# A minibinder against a Fodinicurvata PAS domain

An arginine on one of this target's helices faces a cluster of acidic binder side chains, right beside a hydrophobic patch. The target is a PAS domain-containing protein from Fodinicurvata, and the binder has 67 residues. All structures and binding outcomes here are computed by a prediction model, not measured in a lab.

Target sequence: MGIATELYTVRSARVRHVHDYWNELRGARFAPTRAEIDPADLRDLLPSILMVDIEPEPFRVRYRLVGTQVAEVSGFDFTGRYLDELGFVSLEGEFQRTYQRVWREQVPVYTRPLWPFDSELQTRYDLGVFPLSDDGRTVTRALAIEGYEEIEKKPSIQQRNFDWQRRRTIL

Starting binder: MKSFEEIAFLLIDYLEDNNIEYEVDGNTFKLSKPVDPDDYEFILDDDDDEDVLYYDEDDNSIHLKLR

Predicted structure:
Amino acid sequence: MGIATELYTVRSARVRHVHDYWNELRGARFAPTRAEIDPADLRDLLPSILMVDIEPEPFRVRYRLVGTQVAEVSGFDFTGRYLDELGFVSLEGEFQRTYQRVWREQVPVYTRPLWPFDSELQTRYDLGVFPLSDDGRTVTRALAIEGYEEIEKKPSIQQRNFDWQRRRTIL
Amino acid sequence: MKSFEEIAFLLIDYLEDNNIEYEVDGNTFKLSKPVDPDDYEFILDDDDDEDVLYYDEDDNSIHLKLR
């Protein structure tokens, strides 16, 4: 279940690392700007990172950067695509609500998505989504980090999820 | 040597800092206006292959090679 959780329940060291980095950058503001993110500070985490644009009316999420591990786990590189175009089935709604909360509430949101939904070998991962604001008033982008520590400990599950998703998305 | 993701991120920084609109499709950045590749060659380290950021003048795009 991908219900939003509190930071202290997040298992992923990667998600906590991005939280600490993001929180230091923003200081007293609700979010840092995109330009303040220095990829050299996140170097080892970049394969698990996404960056998105958030469009408000209608609400849409567009991927600007998809880390190579995210693409591998998902079965394809969806950089440049909208979330609502990807065929993630039940996960689309969960991700949509997560980004909507970040945009509306202007705070980070943490979830544990279940991947894939229809298999008894489903595996949860940690997702952290962090607002970015160029004008200090609205959320126009988000930085997201997918903590795959549980998947990485079980390569056979990771391989099975990859093959299942590739079949779905190719069609 | 920088990762594919770090180079992509730095390219995005450059384009946005210079008010160059762009669309991304996988490894391809389609630009709203022409660029001079010399202006962003600093993104690459000395040991990076110079073809990592290939500028195609014909369709005004930057192609980022996978590693």
């Amino acid at each position: 279940m991908g219900i939003a959780t509190e930071l202290y329940t997040v298992r992923s060291a990667r998600v906590r690392h991005v939280h600490d980095y993001w929180n230091e950058l923003r200081g007293a503001r609700f979010a840092p700007t995109r330009a303040e993110i220095d990829p050299a500070d996140l170097r080892d985490l970049l394969p698990s990172i996404l960056m998105v644009d958030i469009e408000p009316e209608p609400f849409r999420v567009r991927y600007r950067l998809v880390g190579t591990q995210v693409a591998e786990v998902s079965g394809f590189d969806f950089t440049g695509r909208y979330l609502d175009e990807l065929g993630f089935v039940s996960l689309e709604g969960e991700f949509q609500r997560t980004y909507q909360r970040v945009w509306r509430e202007q705070v980070p949101v943490y979830t544990r998505p279940l991947w894939p939904f229809d298999s008894e070998l489903q595996t949860r991962y940690d997702l952290g989504v962090f607002p970015l604001s160029d004008d200090g008033r609205t959320v126009t982008r988000a930085l997201a980090i997918e903590g795959y520590e549980e998947i990485e400990k079980k390569p056979s599950i990771q391989q099975r999820n990859f093959d299942w998703q590739r079949r779905r998305t190719i069609l | 040597m920088k990762s594919f993701e770090e180079i992509a991120f730095l390219l995005i920084d450059y384009l946005e800092d210079n008010n160059i609109e762009y669309e991304v499709d996988g490894n391809t950045f389609k630009l709203s206006k022409p660029v001079d590749p010399d202006d962003y060659e600093f993104i690459l380290d000395d040991d990076d292959d110079e073809d990592v950021l290939y500028y195609d003048e014909d369709d005004n795009s930057i192609h980022l090679k996978l590693r």

That arginine is R34. The binder's first helix runs past it and over target I37, P39, M51 and L65, while its first strand lies along target R62, R64 and T79. Each mutant is built on, and compared with, the best design so far, called the reference.

## Helix 1 and the binder's tail

We begin with D13→S, replacing a helix 1 aspartate that forms a salt bridge with target R34. The mutant outperforms the starting design in silico and becomes the reference. S13 hydrogen-bonds to R34 instead. With binder E16 and D17 already pairing with that arginine, a small neutral partner may ease the crowding of negative charge.

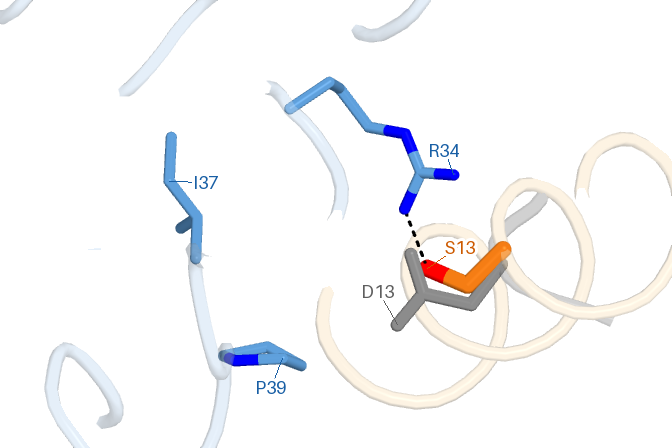
D13→S near target R34, I37 and P39, with the old side chain gray, the new one orange and target residues blue. These views use one predicted model apiece and draw its polar contacts as dashes; the text goes by what most predictions agree on, which may be fewer bonds.

R67→M changes the binder's last residue, which bonds to the backbone of target V66, rests on T68 and pairs with D77. Predicted binding holds level, and the reference stays. Methionine finds no lasting contact, so the arginine's interactions seem dispensable.

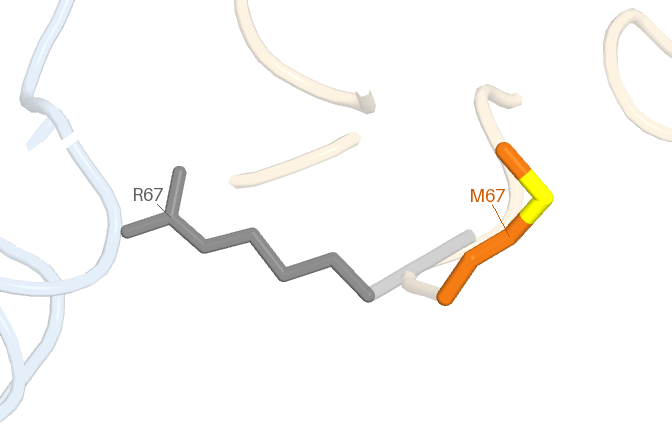
R67→M, with the old binder laid onto the new pose and no target residue near enough to draw.

Next come S3→T, E6→Q and Y22→S together. Binder S3 grazes target L46, E6 touches P39 and L46 and pairs with R43, and Y22 lies against R64, bonding to it through the backbone. This is a poorer predicted binder. T3 only brushes R43, Q6 loses the salt bridge, and S22 trades ring packing for another hydrogen bond to R64. Either loss could matter.

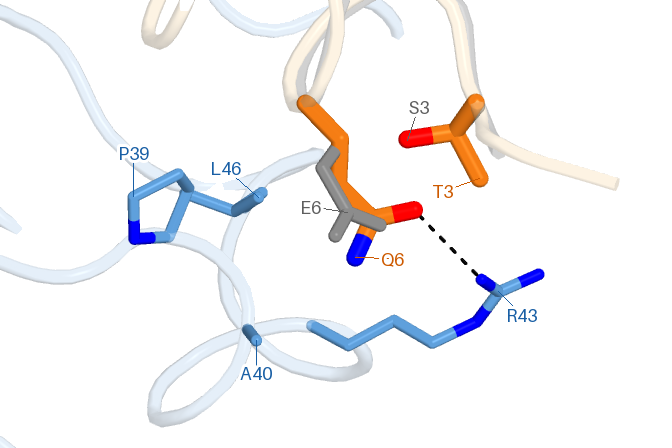
E6→Q and S3→T near target P39, A40, R43 and L46.

L66→K alters a tail leucine with no stable target contact. The result is a better predicted binder, and the lysine is carried forward. It reaches target D77, and that new salt bridge plausibly explains the gain.

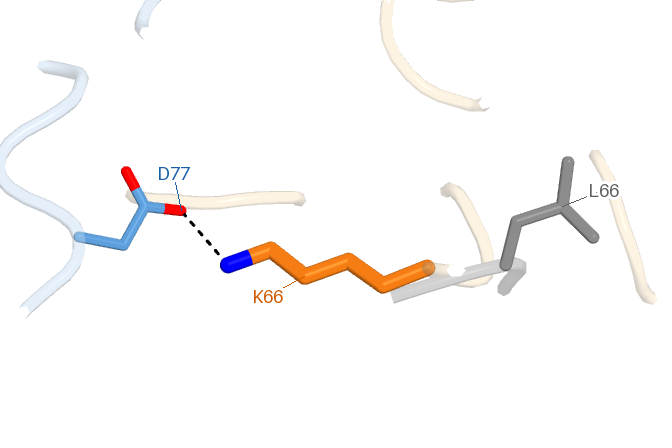
L66→K beside target D77.

## Along the face of helix 1

E6→L and G26→Y replace the binder's partner for target R43 and a loop glycine whose backbone bonds to target T79. In silico the pair makes no real difference and is dropped. L6 keeps the packing on P39 and L46 without the salt bridge, while Y26 keeps the backbone bond and leans on D77. The changes may offset each other, or both may be harmless.

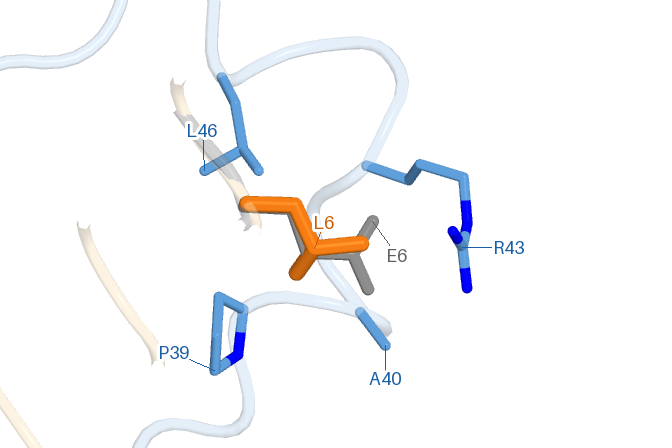
E6→L among target P39, A40, R43 and L46.

E5→S shortens a glutamate that touches target L46, P47 and G67 and hydrogen-bonds to T68. The mutant ties with the reference in silico and is set aside. Serine still meets L46 and bonds to the T68 backbone, which may be all this position needs.

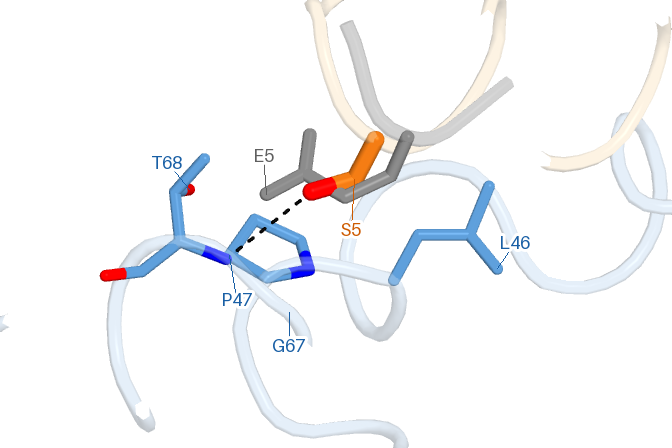
E5→S near target L46, P47, G67 and T68.

E5→F, I12→L and S13→Q change that same T68 partner, an isoleucine on target M51 and L65, and the serine bonded to R34. The combination underperforms drastically in silico. No reliable pose emerges, so there are no contacts to read. Phenylalanine cannot make the side-chain bonds to T68, but the blame could lie with any of the three.

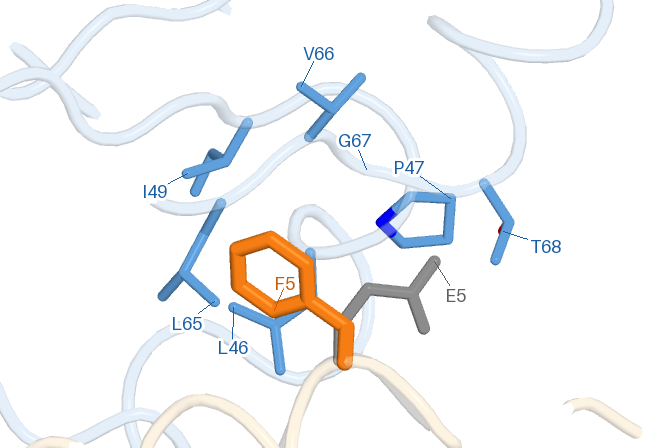
E5→F with target L46, P47, I49, L65, V66, G67 and T68.

E16→R reverses the charge of a binder residue that bridges target R34 and R141. This mutant is a far poorer predicted binder. The model cannot place it with confidence, most likely because a positive side chain is repelled between two arginines.

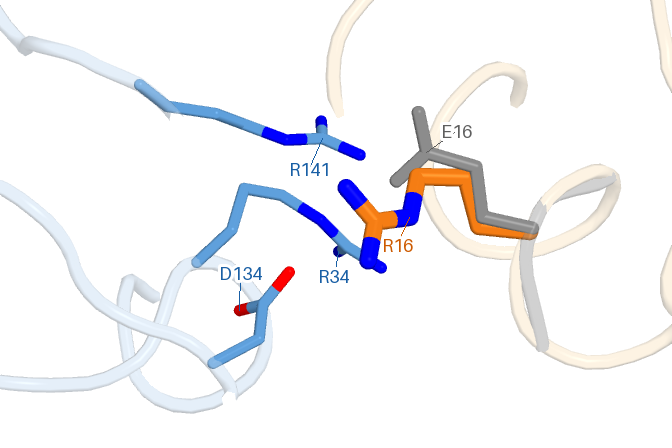
E16→R, laid onto the earlier design's pose, with target R34, D134 and R141.

E5→D trims the glutamate at target T68, while T28→V and D48→N change binder residues with no persistent target contact. Together they outperform the reference in silico, and all three are kept. D5 retains the T68 hydrogen bonds but leaves P47, while V28 and N48 stay clear of the target. The binder's K66 also loses its salt bridge, so the contacts offer no clear explanation.

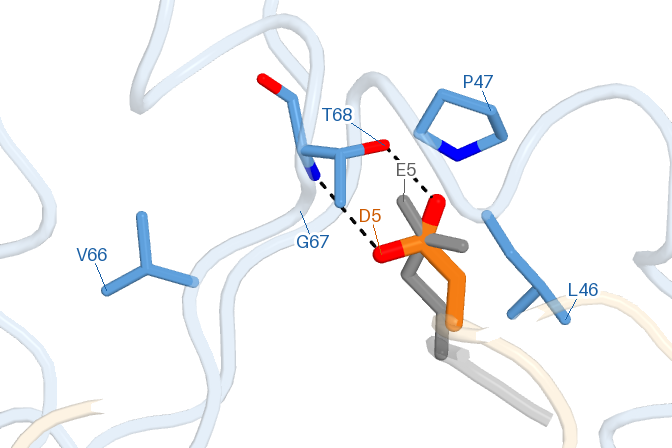
E5→D near target L46, P47, V66, G67 and T68.

## The target's arginines and M51

E6→Q, E16→F and Y22→F affect the binder's salt bridges to target R43, R34 and R141, and its ring on R64. The mutant underperforms in silico. Q6 touches only L46, F16 lies against R34, R64 and R141, and F22 behaves much like tyrosine. Binder G26 also loses its bond to T79. Packing probably cannot replace the lost charge pairs, though no mutation is isolated here.

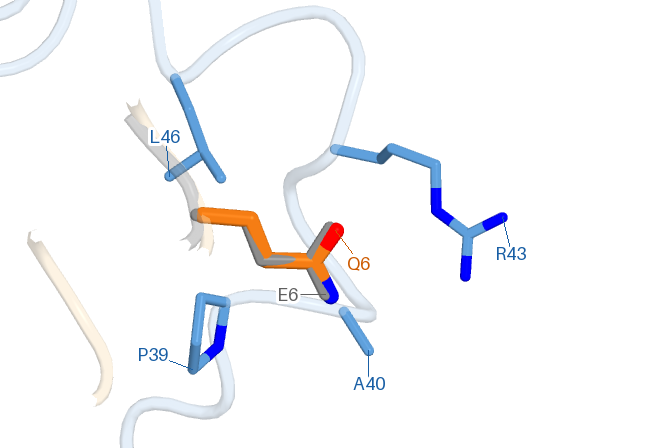
E6→Q near target P39, A40, R43 and L46.

I12→M swaps the binder's hydrophobic contact with target M51 and L65. Predicted binding is essentially unchanged, so isoleucine stays. Methionine covers the same residues, and the return of the K66 salt bridge to target D77 brings no evident benefit.

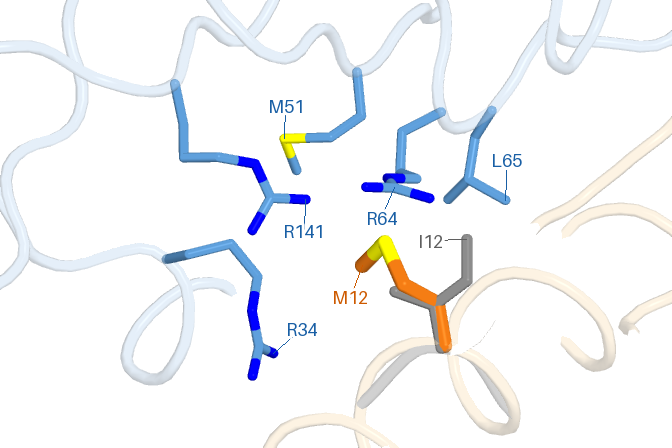
I12→M among target R34, M51, R64, L65 and R141.

E23→D shortens the strand residue paired with target R62. It is neither a better nor a poorer predicted binder, and is not adopted. Aspartate makes the same salt bridge, suggesting that either length serves.

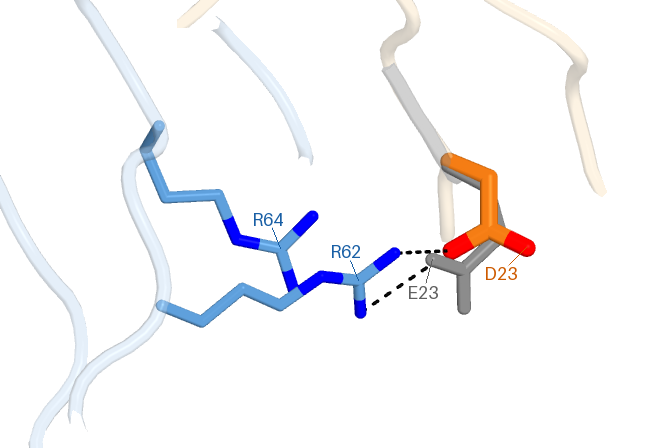
E23→D beside target R62 and R64.

E16→Y replaces the acid between target R34 and R141, and N27→R a loop residue that skims target D77. The pair underperforms in silico. Y16 rests on both arginines and hydrogen-bonds to target D53, while R27 pairs with D77 and bonds to the V66 backbone. These additions apparently fail to make up for the missing charge at 16.

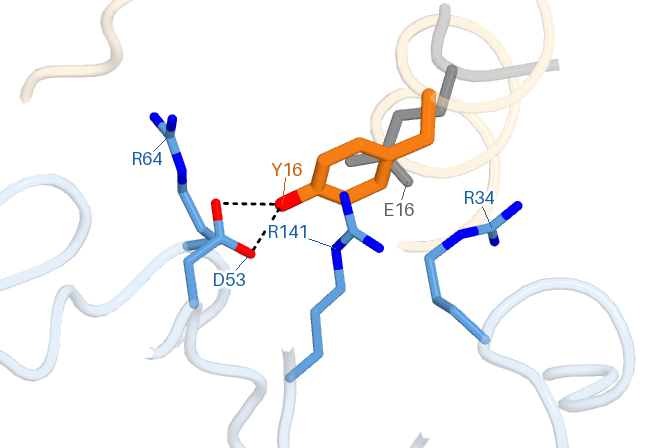
E16→Y among target R34, D53, R64 and R141.

## Around T68 and the binder's strands

F4→Y modifies a binder ring resting on target T68, and R67→Q the terminal arginine, which by now has no stable contact. This mutant is a better predicted binder and takes over as the reference. Y4 still rests on T68, and Q67 stays free. Elsewhere, binder D25 gains a salt bridge to target R81 and I12 reaches R64, while Y22 loses its backbone bond. A subtle repositioning may be responsible, but neither mutation can be credited alone.

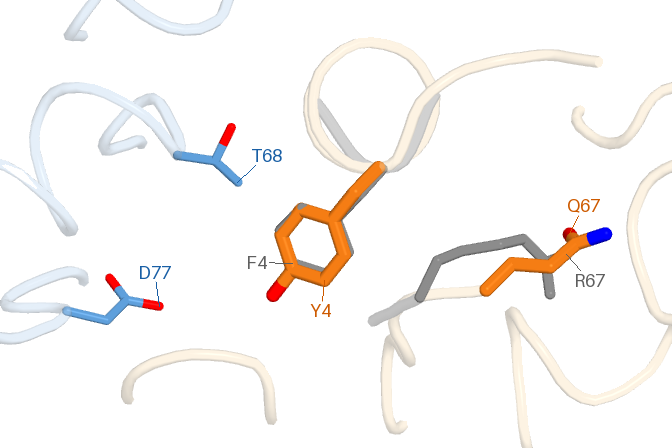
F4→Y and R67→Q with target T68 and D77.

D5→E and I12→M change the aspartate bonded to target T68 and the isoleucine now touching M51, R64 and L65. In silico, the mutant underperforms. E5 keeps the T68 bonds, but M12 leaves the hydrophobic patch and the D25 salt bridge disappears. Methionine was tolerated earlier, so the cost may come from E5 or from the new context.

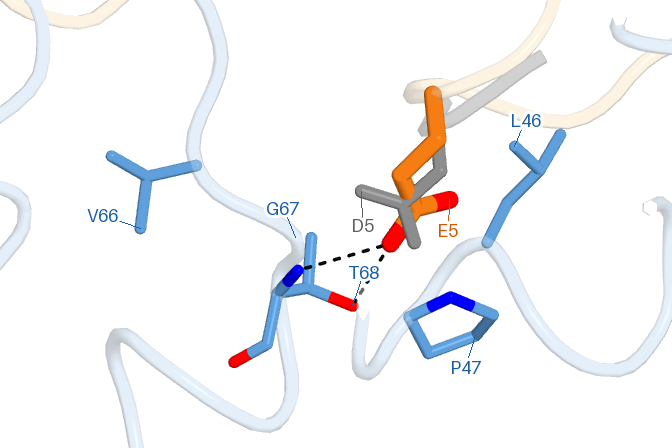
D5→E near target L46, P47, V66, G67 and T68.

F29→Y, D46→E and V52→A all change binder residues without a steady hold on the target. The mutant performs on a par with the reference in silico and is not kept. The replacements make no lasting contact either, which fits that result.

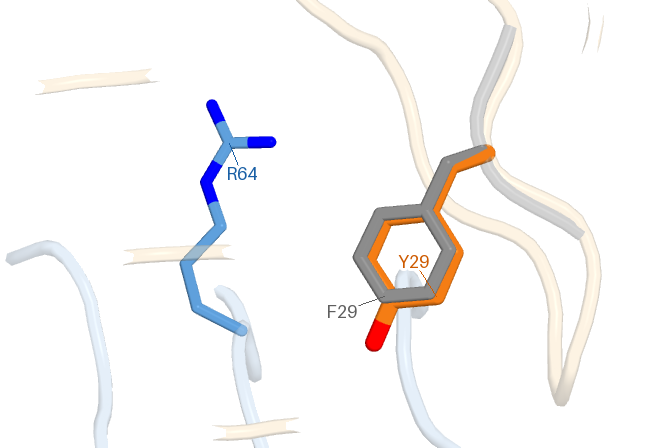
F29→Y with target R64.

S13→Y and Y22→W enlarge the binder residues that meet target R34 and R64. They yield a poorer predicted binder. Y13 bonds to the backbones of R34 and I37, and W22 restores the backbone bond to R64, but I12 slips off R64 and D5 off G67. The extra bulk may nudge the helix out of place.

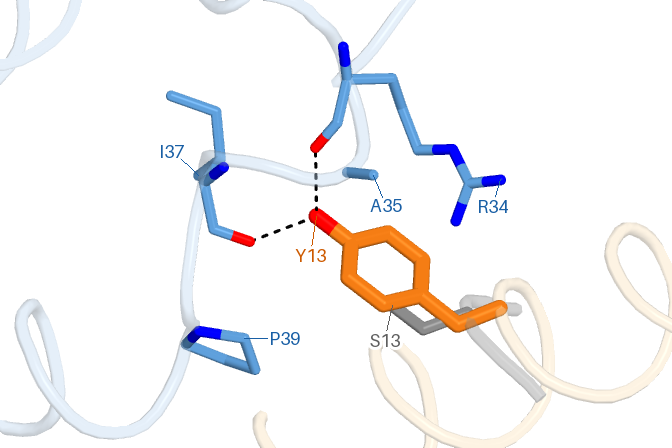
S13→Y near target R34, A35, I37 and P39.

## What this target wants

The best design overall carries F4→Y, E5→D, D13→S, T28→V, D48→N, L66→K and R67→Q. It is a far better predicted binder than the starting design, with a confidently modelled interface.

Final binder: MKSYDEIAFLLISYLEDNNIEYEVDGNVFKLSKPVDPDDYEFILDDDNDEDVLYYDEDDNSIHLKKQ

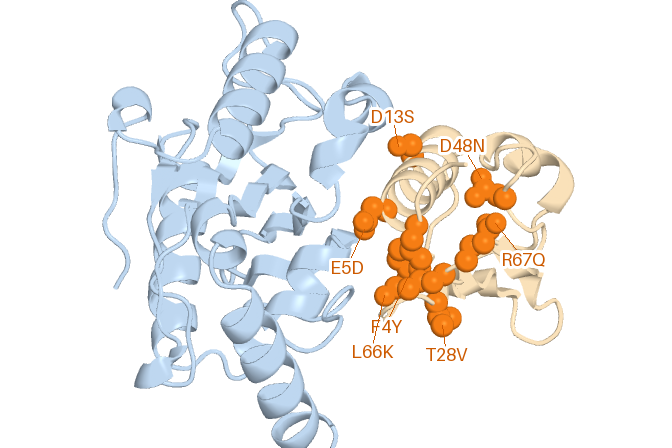
The final complex, with the target pale blue, the binder pale orange and side chains that differ from the start as orange spheres.

The predictions favor a hydrophobic helix face bordered by acids. Binder F9, L10 and I12 cover target I37, P39, M51 and L65, although 9 and 10 were never varied. Position 5 suits a polar side chain that bonds to target T68, with an aromatic neighbor at 4. Position 13 does best with a small serine against R34.

Binder E16, between target R34 and R141, has the clearest case for a negative charge. Binder E6, D17, E23 and D25 pair with target R43, R34, R62 and R81, though aspartate serves at 23 and the charge at 6 can be lost in at least one combination. Along the strand, Y22 rests on target R64, and V24 and the G26 backbone meet T79. Lysine is favored over leucine at binder position 66, even though its salt bridge comes and goes.

Above all, the predictions argue against a positive charge at 16. Aromatic residues at 5, 13 or 16 appear only in poorer predicted binders, always alongside other mutations, so they call for caution too.